# Reading the interface between a minibinder and UPF0122 protein DHN18_01665

The target, bacterial UPF0122 protein DHN18_01665: MKNQTYRMTMLLDFYGEILTQRQREFFDLYYNEDLSLAEIAENYGISRQGVRDAIVRAETAMEELEDKTGLLKRFMRLREKIDAIEAAAAEIQKLNYRQYDNPELERLAGEIRTCAAALKE

The starting minibinder, 93 residues long: MFRLWRQIKEAVKFLIALIKYEKDPSDPEKKKRVRERIREFAEAAGMSEEELKEYFKDDDDIDLDNAIALLLSLFGDDFRPVIEAFIDFFQKL

The predicted pose of the binder on its target:
Amino acid sequence: MKNQTYRMTMLLDFYGEILTQRQREFFDLYYNEDLSLAEIAENYGISRQGVRDAIVRAETAMEELEDKTGLLKRFMRLREKIDAIEAAAAEIQKLNYRQYDNPELERLAGEIRTCAAALKE
Amino acid sequence: MFRLWRQIKEAVKFLIALIKYEKDPSDPEKKKRVRERIREFAEAAGMSEEELKEYFKDDDDIDLDNAIALLLSLFGDDFRPVIEAFIDFFQKL
């Protein structure tokens, strides 16, 4: 599994509304359901090249829009910051367990981790 | 992020539907779709019906200028270049 598949799934989530229904279906089958171009082509009664062309057009359209808007980039940066906050709270819990065994510190760090997890969902 | 991410996704859907509607405002299906997207966006943004009417009092108010004003009020003026890039991109399709 490649970064390409993850990125394509995120692009579809943000920009899938710009696609035709056929483009969205082929894209989803190819990247999320792991069907081959041949399997999709057989299911829809068209050539493999026709399926490939639809998927490539979908990818190109969504990437062009992301290049102009940067929305996926902004989202991923925010997620990185939330992950860093959660990791810092986890380190506080480890330090507390090793050296202080303070139940209030355990509670507060746990609350931070719970909030960070909820923000990522 | 969860709330903001939902709001951004619904804003994208709303803008796309609105641009399609403005290109063919006599099409009842496009009018129905843009009304659905406005409703879904308002829900994600936590807007009351009264707040929504400040921007879209009736069908004649469903246009890009009022949509931009709404989106800037929620996301801040820093989002103007992003919103304008979306509109520019879709108007060329």

The site is mostly helical. Target residues F14, Y15, I18, L65, L71 and F75 form a hydrophobic surface, accompanied by the charged D13, E17, E64 and K68. The binder covers it with helices 1 and 5, while its helix 2 reaches target E17 and its N-terminal loop lies near the target's last residue, E121.

Every structure here is computed, and every statement about binding is inferred from those models rather than measured. Each round makes one or more substitutions in the incumbent, the best binder so far.

## The helical face and its rim

In round 1, is the A85Q variant predicted to bind worse than the starting design? No, it is equivalent. Binder A85, on helix 5, rests against target K68, whereas the longer glutamine only grazes that lysine. Close packing at this spot seems dispensable, and the starting design remains the incumbent.

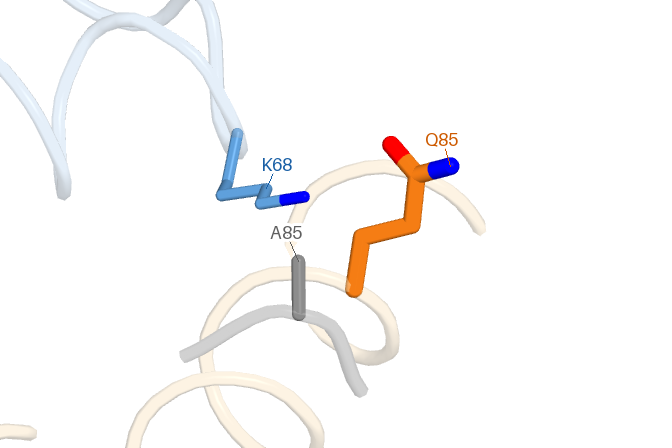
A85Q beside target K68, with the old side chain in gray, the new one in orange and target residues in blue. Only one of the repeated predictions is pictured each time, with dashes for its possible hydrogen bonds; some don't hold up in repeat predictions, and the text doesn't count them.

Would swapping the incumbent for V12I/R33P improve predicted binding? No, it is a lateral change and is not kept. On helix 1, isoleucine settles against target F14 and L71, which valine hardly reaches. On helix 2, proline removes a salt bridge to target E17. The gain and loss may cancel, or both may be minor.

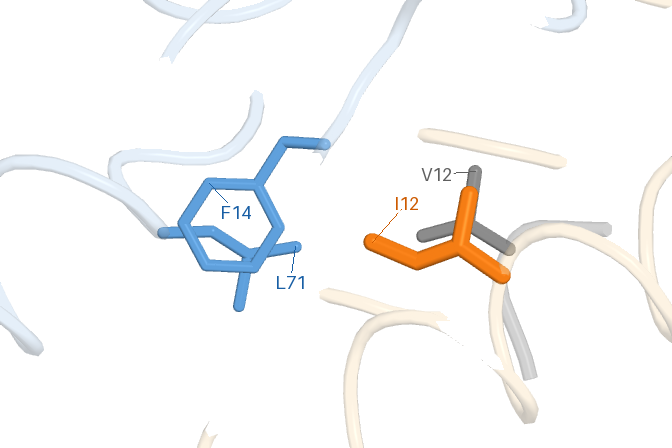
V12I with target F14 and L71.

If F2I/F79M were made, would modelled binding suffer? No, it would hold steady, and the incumbent stays. Binder F2, in the N-terminal loop, lies against target E121, and F79, on helix 5, against target R74. The variant cannot be placed reliably, so contacts offer no explanation for the tie.

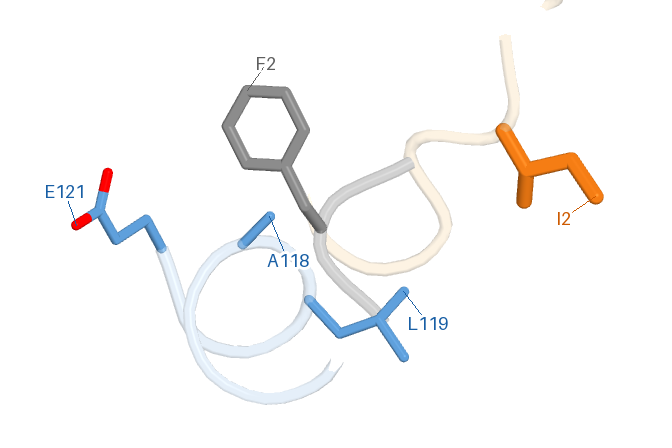
F2I, with the variant laid onto the earlier design's pose, near target A118, L119 and E121.

Does R37G/V82R improve complementarity with the target? No, predicted binding worsens, and the pair is dropped. Binder R37, on helix 2, forms a salt bridge with target E17, and V82, on helix 5, touches target L71. The variant's pose is uncertain. Glycine removes a charge and may loosen its helix, while arginine brings a charge to a hydrophobic contact, so either could be responsible.

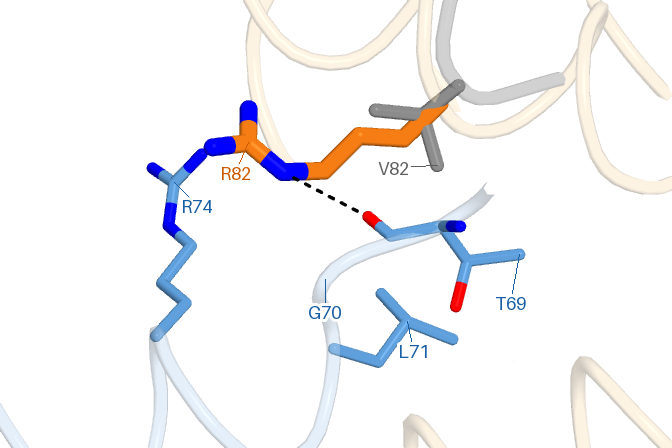
V82R with target T69, G70, L71 and R74.

Can you say whether F2L raises predicted binding? It doesn't; binding is flat, and the incumbent is unchanged. Leucine leans on target E121 just as phenylalanine does, which suggests that this loop contact has no need of an aromatic ring.

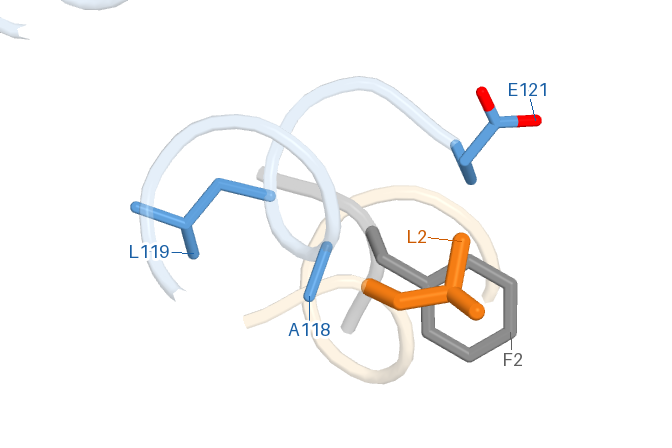
F2L near target A118, L119 and E121.

Is the D78T/F90M variant expected to bind worse than the incumbent? No, it is equivalent, so it is set aside. Both positions lie on helix 5, where D78 skims target R74 and F90 sits against target I18 and L65. Methionine could preserve that hydrophobic contact, but the model gives no dependable arrangement in which to check.

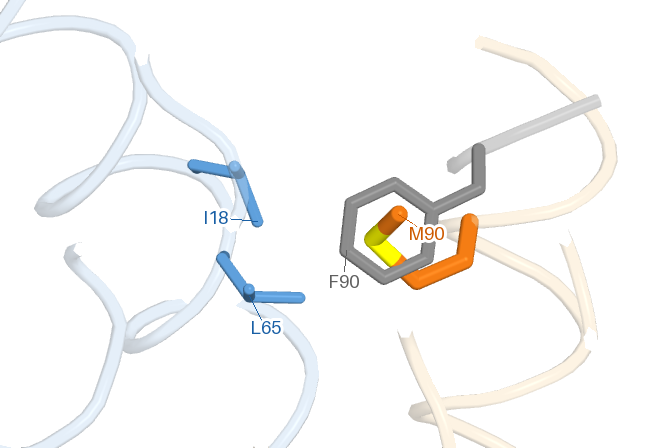
F90M with target I18 and L65.

## The N-terminus and helix 5

Would replacing the incumbent with M1H give a better hit? Yes, a predicted improvement, and it becomes the incumbent. Methionine at the tip of the binder's loop contacts target F75, L78 and L119, while histidine finds no lasting partner. Elsewhere, binder R3 gains a salt bridge to target E121, and binder R6 gains a backbone hydrogen bond to the same residue. The benefit may therefore be indirect, through a rearrangement of the chain ends.

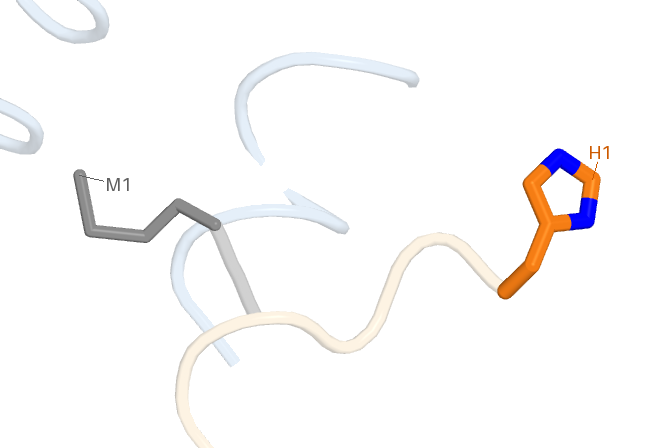
M1H, with the old binder laid onto the new pose and no target residue close enough to draw.

If F2P/F90H were made, would predicted binding suffer? No, it would hold steady, and neither substitution is kept. Binder F2 now touches target C115 and L119 and makes a backbone hydrogen bond to the latter, while binder F90 meets target I18. Neither replacement holds a contact. Binder W5 and V82 pick up target L78 and L71 respectively, which may compensate.

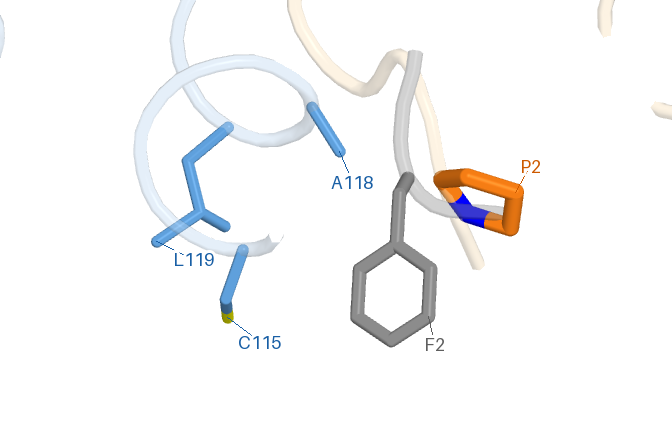
F2P with target C115, A118 and L119.

Does R3Y/K92R improve the fit at the interface? No, computed binding is unchanged, as is the incumbent. Tyrosine on helix 1 gives up the salt bridge to target E121, and arginine on helix 5 still leaves a positive charge near target K68. The backbone hydrogen bonds to target L119 and E121 also vanish, which casts doubt on the E121 contacts as the whole explanation for round 7.

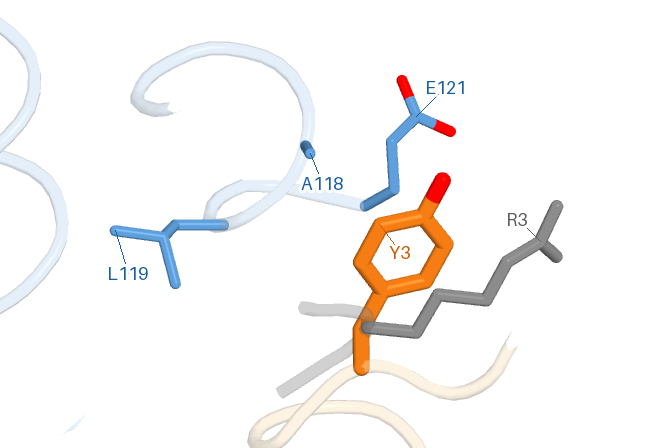
R3Y near target A118, L119 and E121.

Does F79W/A85D raise predicted binding? It doesn't; it lowers it, and the pair is discarded. On helix 5, F79 only brushes target L71 and R74, while A85 nestles against target K68 and T69. No trustworthy pose emerges for the variant. Aspartate might pair with the lysine, but it is a poor helix former, and tryptophan adds bulk. Their effects cannot be separated.

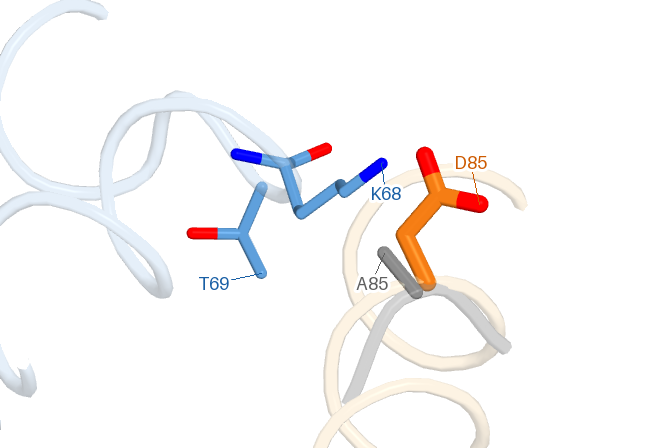
A85D with target K68 and T69.

## The aromatic patch and the neighboring loop

Is the V12Q/F86W variant predicted to bind worse than the incumbent? No, it is far better, and both substitutions carry forward. Where binder V12 simply touches target F14, glutamine forms a hydrogen bond to that residue's backbone and lies against target Y15. Binder F86 contacts target Y15, L65, T69 and L71, of which tryptophan retains only L71. The directional hydrogen bond is an attractive explanation, but the substitutions arrive together, and binder F2 also gains packing against target F75, I82 and K120.

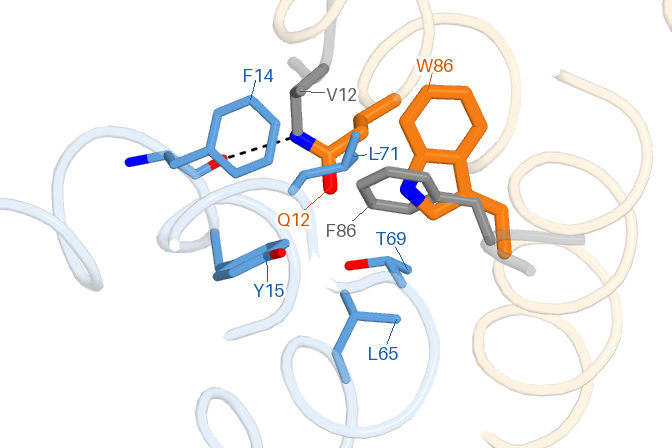
V12Q/F86W among target F14, Y15, L65, T69 and L71.

Would trading the incumbent for R3K improve modelled binding? No, it is a sideways move and is not adopted. Arginine, at the start of helix 1, has only a glancing contact with target E121. Lysine makes a hydrogen bond there, but between backbones, so the bond does not use the new side chain.

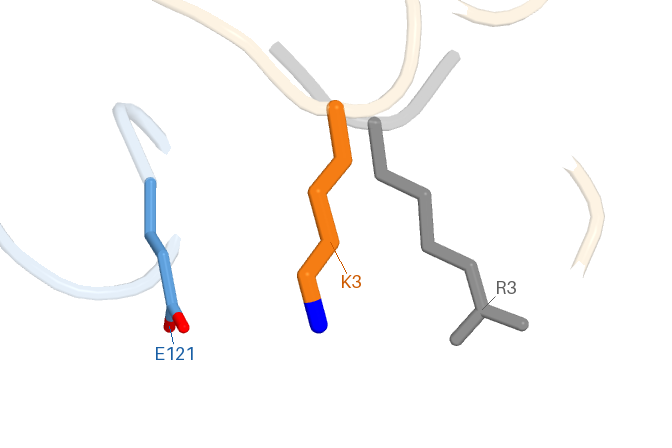
R3K beside target E121.

If L4Q/Q12V were made, would binding suffer? Yes, predicted binding would suffer greatly, so the incumbent stands. On helix 1, L4 has no persistent target contact, whereas Q12 bonds to the backbone of target F14 and touches target Y15. A valine side chain cannot make that hydrogen bond. This supports a major role for Q12, although the variant's placement is unresolved and L4Q may share the blame.

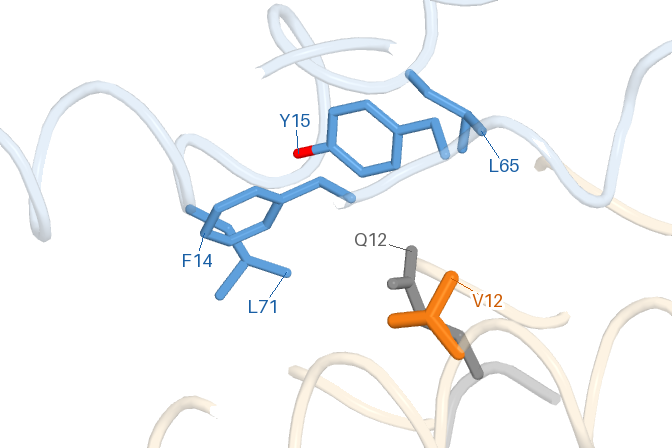
Q12V with target F14, Y15, L65 and L71.

Does F2Q/D88Y improve complementarity? No, modelled binding worsens, and the pair is rejected. Binder F2 lies among target F75, L78, I82, L119 and K120, while glutamine merely skirts L119 and E121. On helix 5, tyrosine loses the faint contact that D88 has with target K68. Binder W5, I8 and F89 also let go of target L72, F14 and I18 respectively, so the cost may be spread across the interface.

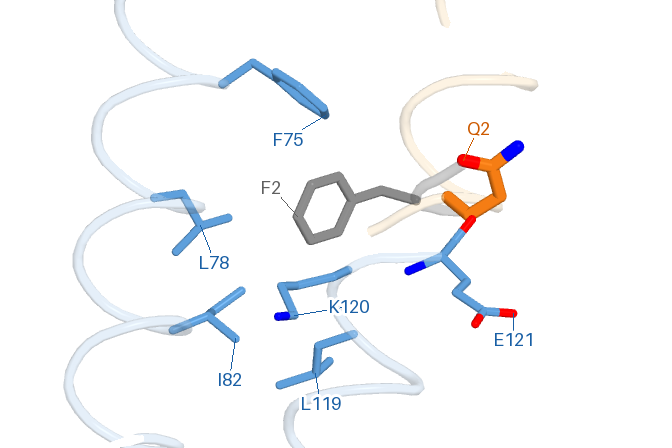
F2Q with target F75, L78, I82, L119, K120 and E121.

Can you say whether F2H/I8M raises predicted binding? It does, and this variant takes over as incumbent. Histidine gives up the loop's hydrophobic packing and only flanks target L119, K120 and E121. On helix 1, methionine keeps isoleucine's contact with target F14 but not L71, and binder I16 gains target I18. These contacts do not readily explain the gain, but the result suggests that losing F2 is not enough to explain round 14.

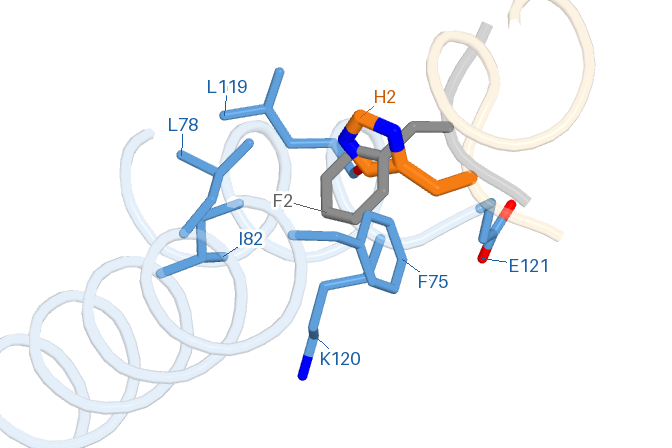
F2H with target F75, L78, I82, L119, K120 and E121.

## The acidic edge and adjoining surfaces

Is the K13Q variant expected to bind worse than the incumbent? Yes, far worse, so lysine stays. Binder K13, on helix 1, lies against target E17. Glutamine is shorter and neutral, and the variant has no well-defined position on the target. Although the modelled contact is packing rather than a salt bridge, lysine's reach and positive charge probably suit this acidic edge.

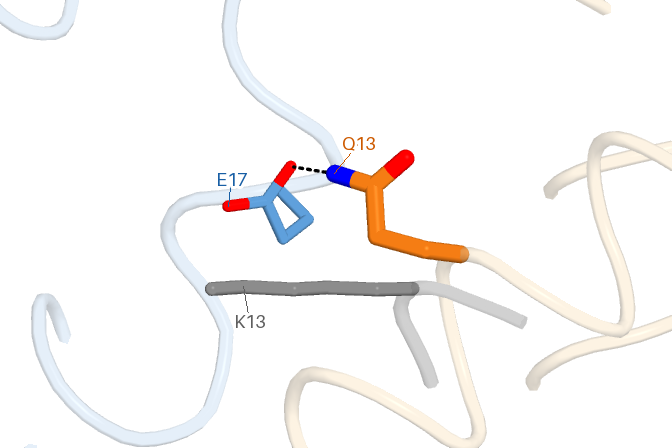
K13Q beside target E17.

Would swapping the incumbent for W5V improve the hit? No, it is a predicted setback and is not kept. Binder W5, on helix 1, spans target M10, D13, F14, L72 and F75 and forms a hydrogen bond to D13. Valine reaches only D13, F14 and F75, with no such bond, and binder K9 loses its salt bridge to target D13. The indole appears to supply both breadth and a polar anchor.

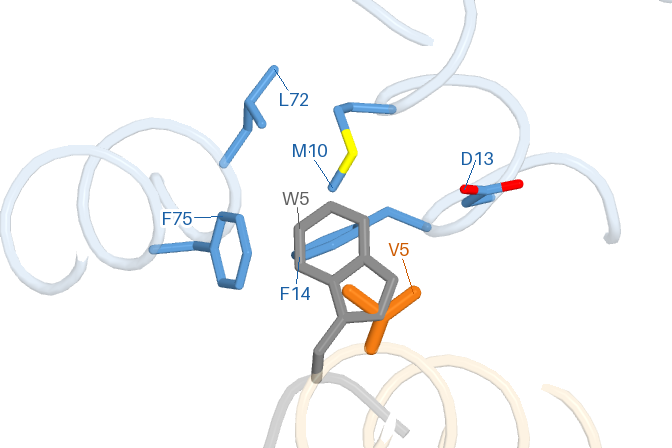
W5V among target M10, D13, F14, L72 and F75.

If W86M were made, would computed binding suffer? No, it would hold steady, and the incumbent keeps W86. Tryptophan on helix 5 presses against target L71, whereas methionine lightly touches L65, T69 and L71. Binder M8 gains target L71, perhaps making up the difference. Tryptophan is evidently replaceable here, which points further toward Q12 as the source of the gain in round 11.

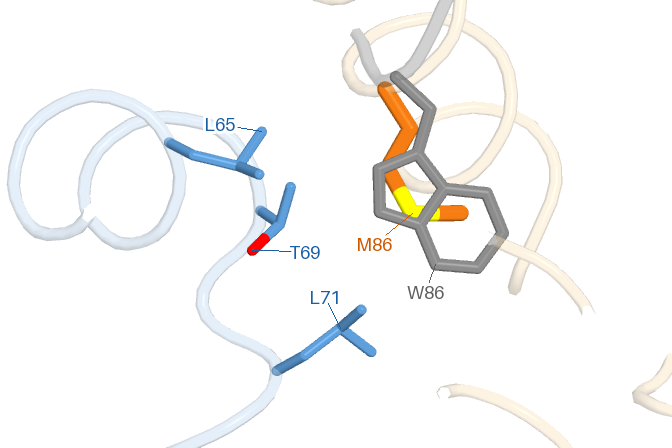
W86M with target L65, T69 and L71.

Does H2S/E10A improve complementarity at the interface? Yes, predicted binding improves, and both substitutions are adopted. Serine in the loop, like histidine, hardly engages the target, and neither glutamate nor alanine on helix 1 holds a contact. Binder K9 gains a hydrogen bond to the backbone of target D13, while binder I16 loses target I18. Removing a negative charge from a helix facing acidic residues may help, as may alanine's preference for helices, but neither substitution is tested alone.

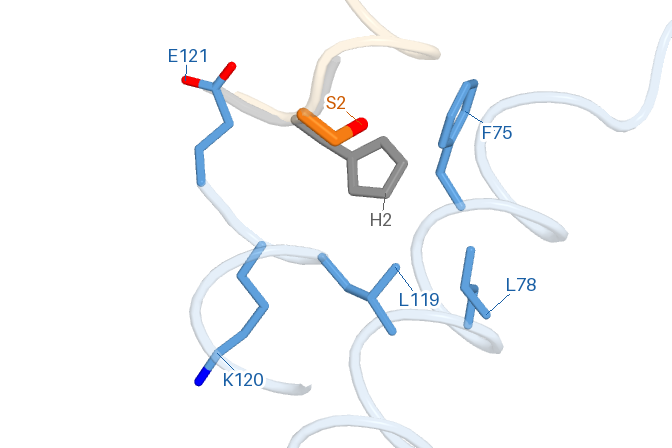
H2S near target F75, L78, L119, K120 and E121.

## What this target wants from a binder

The best design overall carries M1H/F2S/I8M/E10A/V12Q/F86W. It is predicted to bind far better than the starting design, with a confidently modelled interface.

Its sequence: HSRLWRQMKAAQKFLIALIKYEKDPSDPEKKKRVRERIREFAEAAGMSEEELKEYFKDDDDIDLDNAIALLLSLFGDDFRPVIEAWIDFFQKL

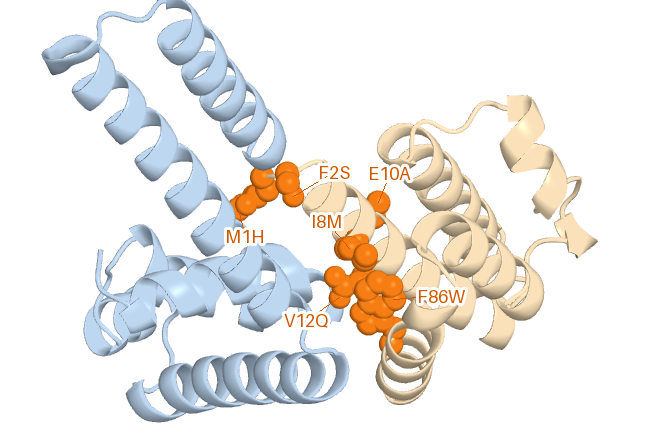
The whole final complex, with the target in pale blue, the binder in pale orange and the side chains that differ from the start as orange spheres.

The predictions favor a helix 1 that combines hydrophobic packing with well-placed polar groups. The clearest evidence, from single substitutions, supports a large aromatic hydrogen-bond donor at binder W5 and a long, positive side chain at binder K13. Paired substitutions support glutamine at position 12, reaching the backbone of target F14. In the final model, binder M8 covers target F14 and F75, while binder K9 and R37 form salt bridges with target D13 and E17 respectively.

On helix 5, the favored design presents nonpolar V82, A85, W86, F89 and F90 to the surface around target I18, L65, K68, T69 and L71. There is some latitude here, since glutamine is tolerated at binder position 85 and methionine at 86. At the binder's N-terminus, the predictions prefer histidine to methionine at position 1 and do not require a large hydrophobic residue at position 2.

The predictions argue against shrinking binder W5 to valine or replacing K13 with neutral glutamine. They also disfavor L4Q/Q12V, R37G/V82R, F79W/A85D and F2Q/D88Y, though in each case the warning applies to the pair.